# A helical minibinder against the acetolactate synthase small subunit

## The starting design

The starting design is a 93-residue minibinder that rests its first and third helices against the small subunit of Flavobacterium acetolactate synthase, or a domain of it. Every structure and binding change here comes from a computational model, and none has been observed experimentally.

Target sequence: MAMKNQYTFTIYAENQVQLFQKITLIFSRKKINIESFNFSSCEVDPISRFTILITETYEIVQNLVPQIEKIIEVYKCFCNTNEEIVWKQIALFKVPTATIYEENLNSFLKKPNITAVSIERNYTVFQATGNEEEINDLVIKLSDFNLIEFAKSPRIALIKKSEGFAREISARERDKEEHFI

Starting binder: SSDRSEDERRAQLRFDIRRLSNVVQFFEQVARQYKFSEEMLQMLQQAQQMLQELQELLEAGADVDVLEQMVQELQQVMDVFLDMLVEFQRQQQ

Binder helix 1 runs from the target's Ile100 and Tyr101, past Asn106 and Leu109, to the strand carrying Ala116 and Ile119. Binder helix 3 also covers Ile119, and its Asp83 and Arg90 form salt bridges with the target's Arg121 and Glu120, respectively. Each candidate makes one binder mutation in the running best, initially this design.

## The middle of helices 1 and 3

Scored F26H. Predicted verdict: a large loss. The binder's Phe26, in helix 1, lies against the target's Ile100 and Leu109. With histidine, the model cannot place the binder reliably, so there are no new contacts to read. A smaller, polar ring probably suits this greasy patch poorly.

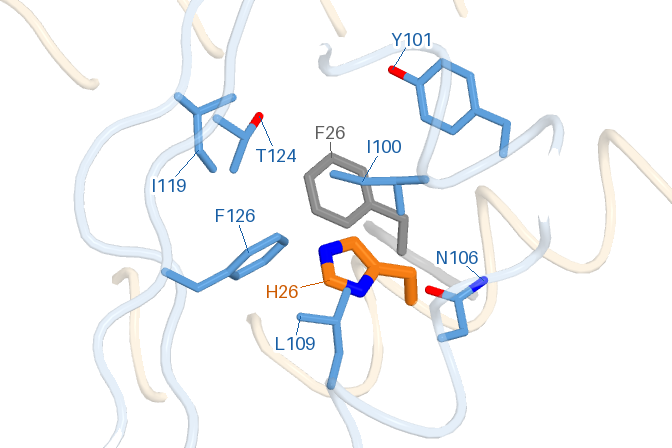
F26H laid onto the earlier pose, with the old side chain gray, the new one orange, and target residues including Ile100 and Leu109 blue. Only one of the repeated predictions is pictured each time, with dashes for its possible hydrogen bonds; the discussion ignores those that don't recur across predictions.

If D79S goes ahead, the running best is predicted to remain the better binder. Asp79 in binder helix 3 hydrogen-bonds to the target's Arg121 through its backbone, and serine keeps that bond. Removing a negative charge beside the arginine may be the cost. Helix 1 contacts also shift, with binder Gln25 and Phe26 losing their hold on target Asn106.

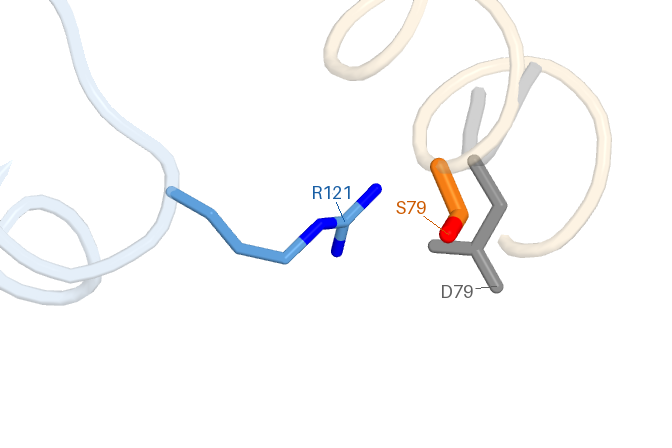
D79S beside target Arg121.

Following F26Y, the binder is expected to bind more weakly. Tyrosine keeps the contacts with the target's Ile100, Leu109 and Asn106, reaches Tyr101, and hydrogen-bonds to Thr124. The added contacts do not explain the loss. Possibly the hydroxyl costs more to strip of water than its bond repays, which would fit histidine's result.

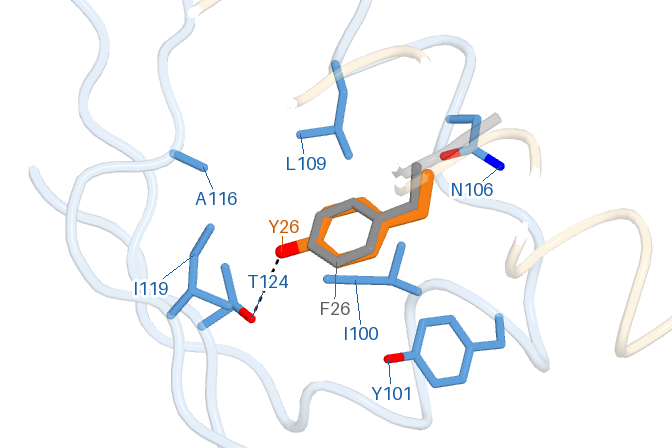
F26Y among target Ile100, Tyr101, Leu109 and Thr124.

Scored D79Y. Computed verdict: a loss. The backbone bond to target Arg121 disappears, and the new ring only grazes target Tyr101. Binder Asn22 also gives up its packing against Tyr101. As with serine, the missing negative charge is a plausible cause.

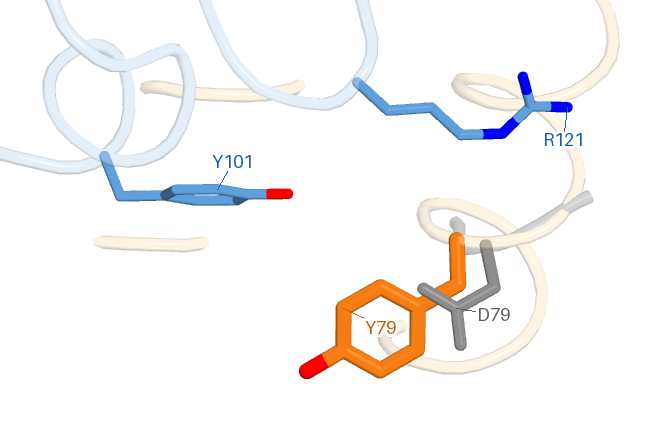
D79Y with target Tyr101 and Arg121.

If V30H goes ahead, the running best is predicted to stay far ahead. Val30 in binder helix 1 sits against the target's Ile119, and histidine leaves no dependable model of the complex. A polar ring is probably a poor substitute in this aliphatic contact.

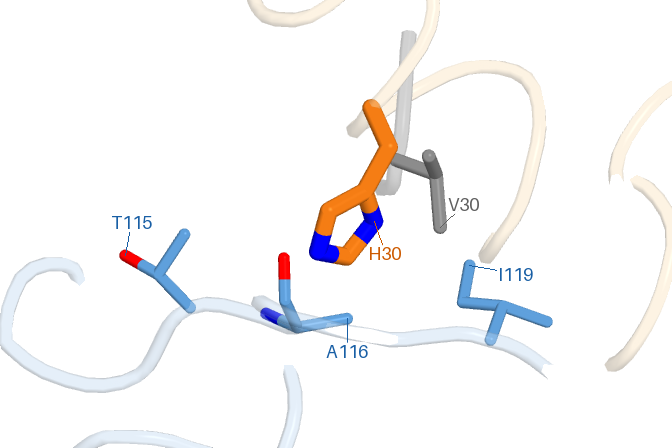
V30H near target Thr115, Ala116 and Ile119.

Following D83E, modelled binding is weaker. Glutamate preserves helix 3's salt bridge to target Arg121 and also lies against that residue. Across the interface, however, binder Asn22 loses its packing with target Tyr101 and Asn104 and its backbone bond to Asn106. The longer side chain may keep the charge pair at the price of shifting the binder.

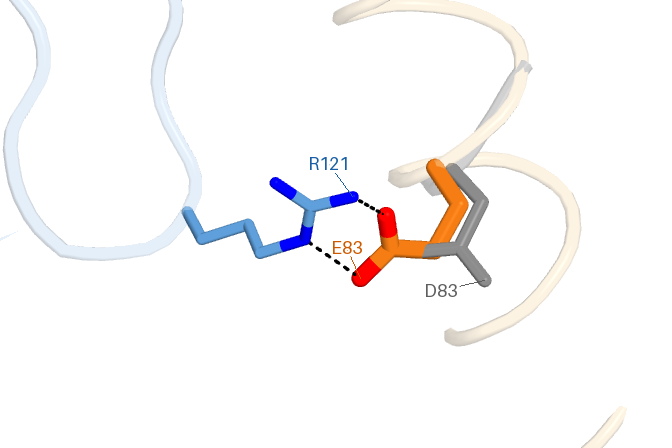
D83E facing target Arg121.

## Along helix 1 and into the following loop

Scored V23A. Predicted verdict: a gain. The binder's Val23 touches target Tyr101. Alanine touches both Tyr101 and Ile100, and forms a backbone-to-backbone hydrogen bond with Ile100. Binder Phe27 now reaches Ile100 too, and binder Gln75 bonds to Tyr101, although Asp79 loses its backbone bond to target Arg121. Trimming the branched side chain seems to let helix 1 settle closer. V23A enters the running best.

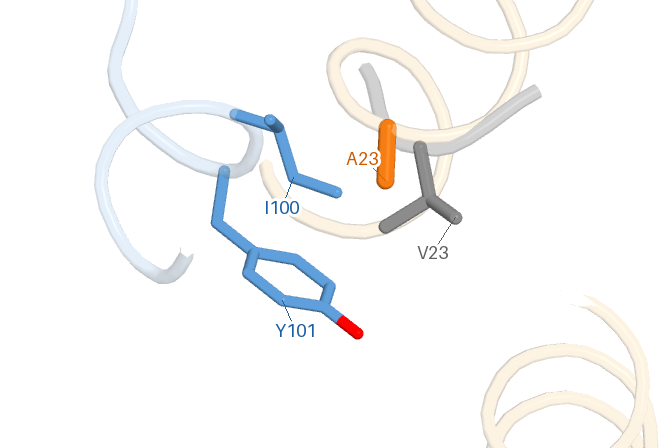
V23A against target Ile100 and Tyr101.

If V30I goes ahead, the running best is expected to be roughly matched. Isoleucine meets target Ile119 just as valine does, while binder Phe26 loses a contact it now has with that residue. The extra carbon may simply trade one hydrophobic contact for another. Valine stays.

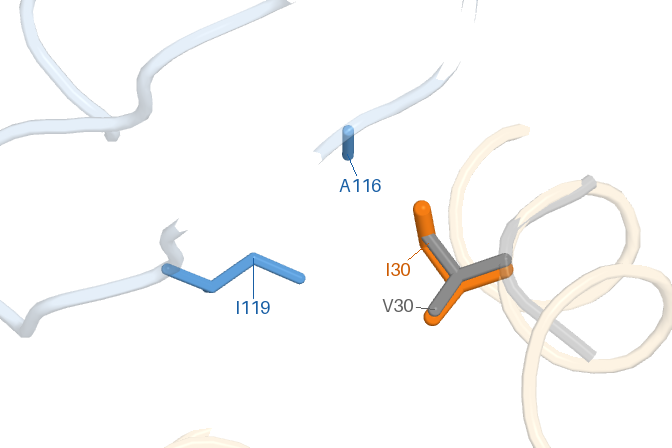
V30I beside target Ala116 and Ile119.

Following F26R, the binder is predicted to bind far more weakly. In the running best, Phe26 nestles among the target's Ile100, Leu109, Ile119 and Phe126. Arginine yields no trustworthy binding arrangement. Burying a charge there is likely costly, consistent with the other polar replacements at this position.

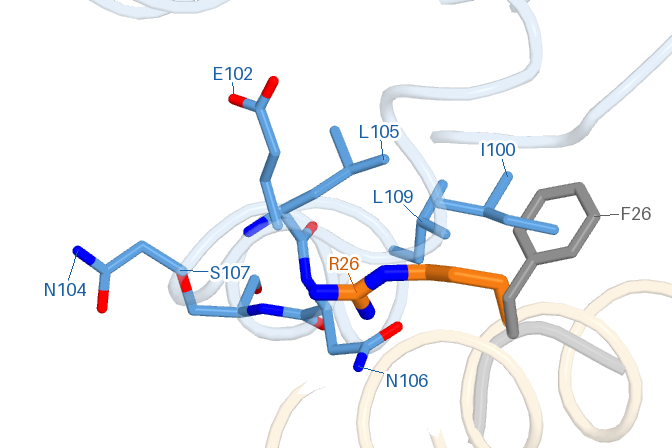
R26 of the F26R variant laid onto the earlier pose, near target Ile100, Asn106 and Leu109.

Scored Y34P. Modelled verdict: a large loss. Tyr34, in the binder loop after helix 1, hydrogen-bonds to the backbone of target Ala116. Proline makes no lasting contact. It has no hydroxyl to offer the strand, and its rigid ring may also distort the loop.

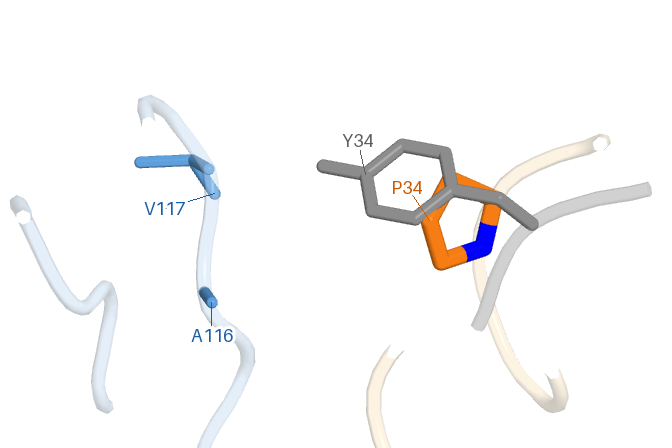
Y34P near target Ala116 and Val117.

If F27Q goes ahead, the running best is computed to be much the better binder. The binder's Phe27 covers target Ile100, whereas glutamine only brushes Tyr101. Binder Ala23 also loses both its packing and its backbone bond with Ile100. The aromatic ring apparently helps hold this part of helix 1 in place.

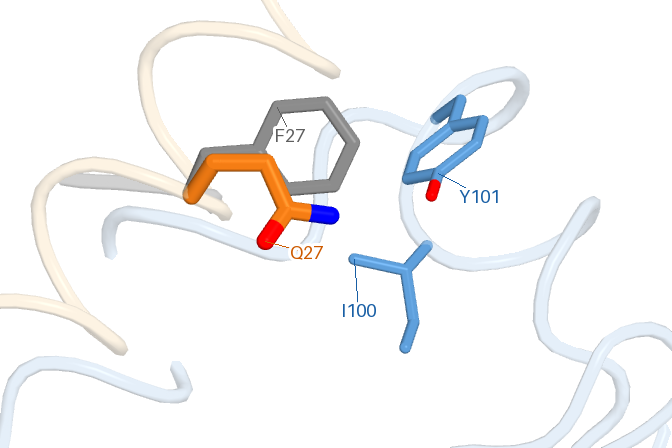
F27Q with target Ile100 and Tyr101.

Following N22S, predicted binding is about as strong as before. The binder's Asn22 bonds to the backbone of target Tyr101. Serine bonds to the Ile100 backbone instead, still touches Tyr101, and adds a side-chain bond to Asn106, though it drops the Glu102 contact. A short polar residue seems able to find alternative partners here. Asparagine stays.

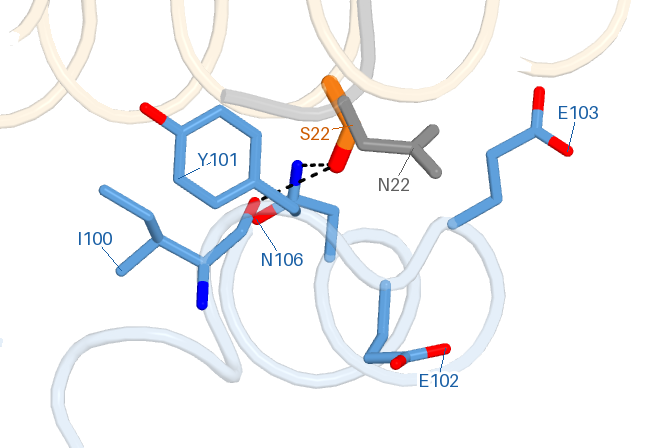
N22S among target Ile100, Tyr101, Glu102 and Asn106.

Scored L20Q. Predicted verdict: a gain. Leucine and glutamine alike only skim target Tyr101, so the local contacts do not explain it. Elsewhere, binder Asp79 gains a salt bridge to target Arg121, while binder Gln75 and Gln89 lose hydrogen bonds. The benefit may be indirect, through a small change in how the helices sit. L20Q is carried forward.

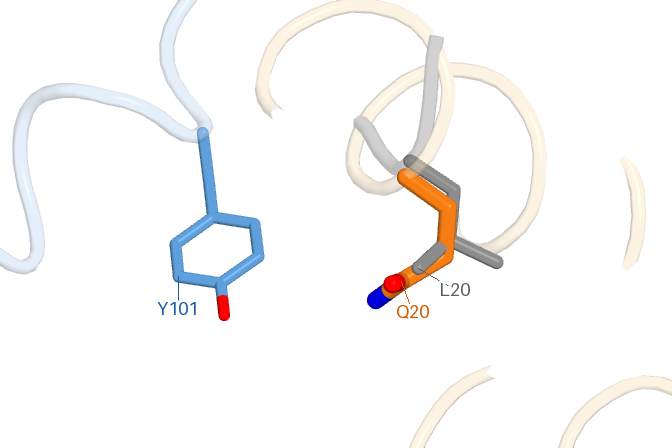
L20Q near target Tyr101.

## Helix 3 and the early turns of helix 1

If D79E goes ahead, the running best is predicted to be about equalled. The binder's Asp79 now holds target Arg121 by both a backbone bond and a salt bridge, and glutamate keeps just the bridge. Set beside the serine and tyrosine candidates, this suggests that charge matters more than length here. Aspartate stays.

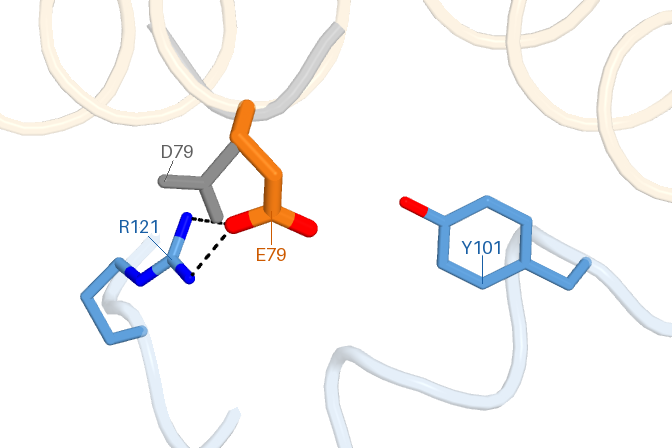
D79E with target Tyr101 and Arg121.

Following Q89T, the binder is expected to bind more strongly. Gln89, late in binder helix 3, leans on target Ile119. Threonine keeps that contact and hydrogen-bonds to the Ile119 backbone, while binder Gln93 gains a bond to the backbone of target Val117. With a methyl and a hydroxyl on one short side chain, threonine appears well suited to a strand offering both hydrophobic surface and backbone partners. Q89T joins the running best.

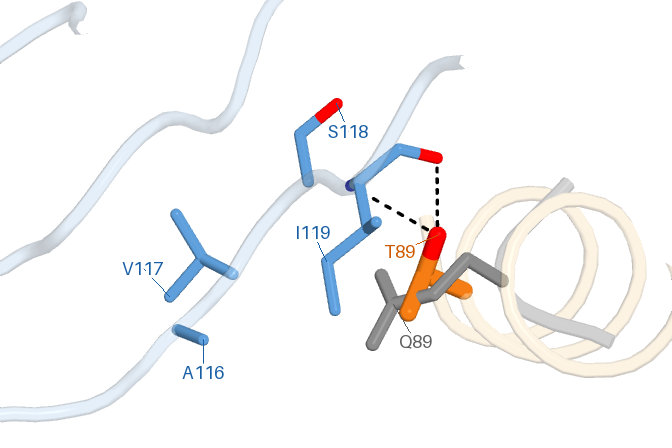
Q89T along the target strand from Ala116 to Ile119.

Scored N22G. Computed verdict: a loss. The binder's Asn22 touches target Tyr101, Glu102 and Glu103 and bonds to the Tyr101 backbone. Glycine retains only its own backbone bond to Asn106. Since serine is tolerated, the likely problem is the absence of a polar side chain, perhaps compounded by glycine loosening the helix.

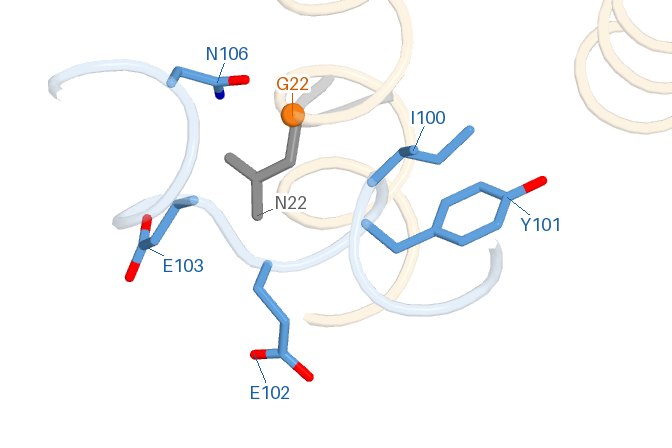
N22G with target Tyr101, Glu102, Glu103 and Asn106.

If L85Y goes ahead, the running best is predicted to remain far stronger. Tyrosine still meets target Ile119 from helix 3, as leucine does, but binder Val86 loses that residue. The backbone bonds from binder Ala23 to target Ile100 and from binder Asp79 to target Arg121 also vanish. The bulky ring may wedge the binder away from the surface.

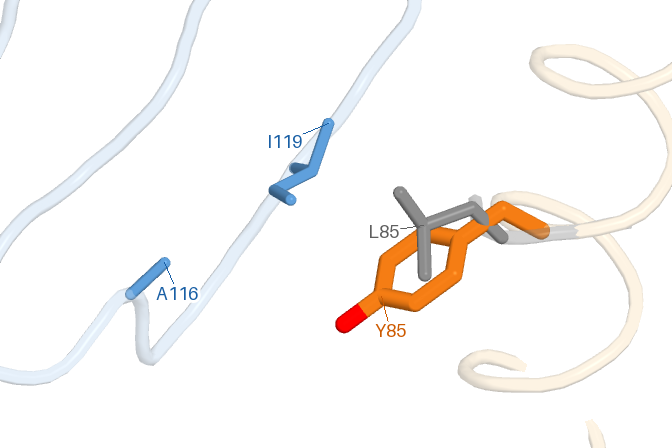
L85Y beside target Ala116 and Ile119.

Following R18G, modelled binding is essentially unchanged. Arg18 in binder helix 1 forms a salt bridge with target Glu103, and glycine makes no persistent contact. This charge pair apparently contributes little, perhaps because water competes for both partners. Arginine stays.

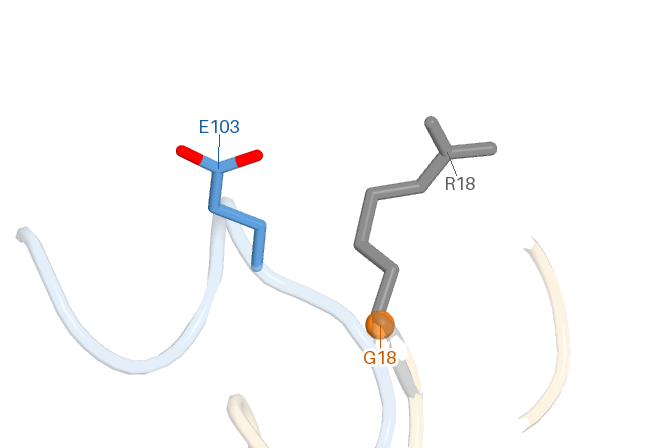
R18G opposite target Glu103.

## The assembled complex

The best design overall carries V23A, L20Q and Q89T. It is predicted to bind far better than the starting design, and its interface is modelled with confidence.

Final binder: SSDRSEDERRAQLRFDIRRQSNAVQFFEQVARQYKFSEEMLQMLQQAQQMLQELQELLEAGADVDVLEQMVQELQQVMDVFLDMLVEFTRQQQ

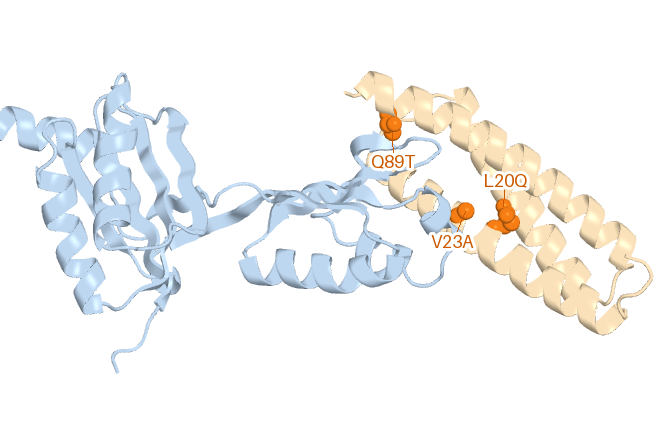
The whole final complex, with the target pale blue, the binder pale orange and the side chains that differ from the start as orange spheres.

## What this target wants

The predictions favor a closely fitted hydrophobic center. Binder Phe26 fills the patch formed by target Ile100, Leu109, Ile119 and Phe126. Binder Phe27 covers Ile100, with a small Ala23 alongside to allow backbone contact. Against target Ile119, they favor valine or isoleucine at binder position 30 and leucine at 85.

Around that center, they favor hydrogen bonds to the target's backbone: asparagine or serine at binder position 22, Tyr34 toward target Ala116, and Thr89 toward target Ile119. Target Arg121 is best met by aspartate or glutamate at binder position 79 and aspartate at 83. Glutamine is preferred to leucine at binder position 20, for unclear reasons, while the Arg18 salt bridge looks dispensable.

The predictions disfavor polar or charged replacements at binder positions 26, 27 and 30, a bulky ring at 85, proline at 34, glycine at 22, and loss of the acid at 79.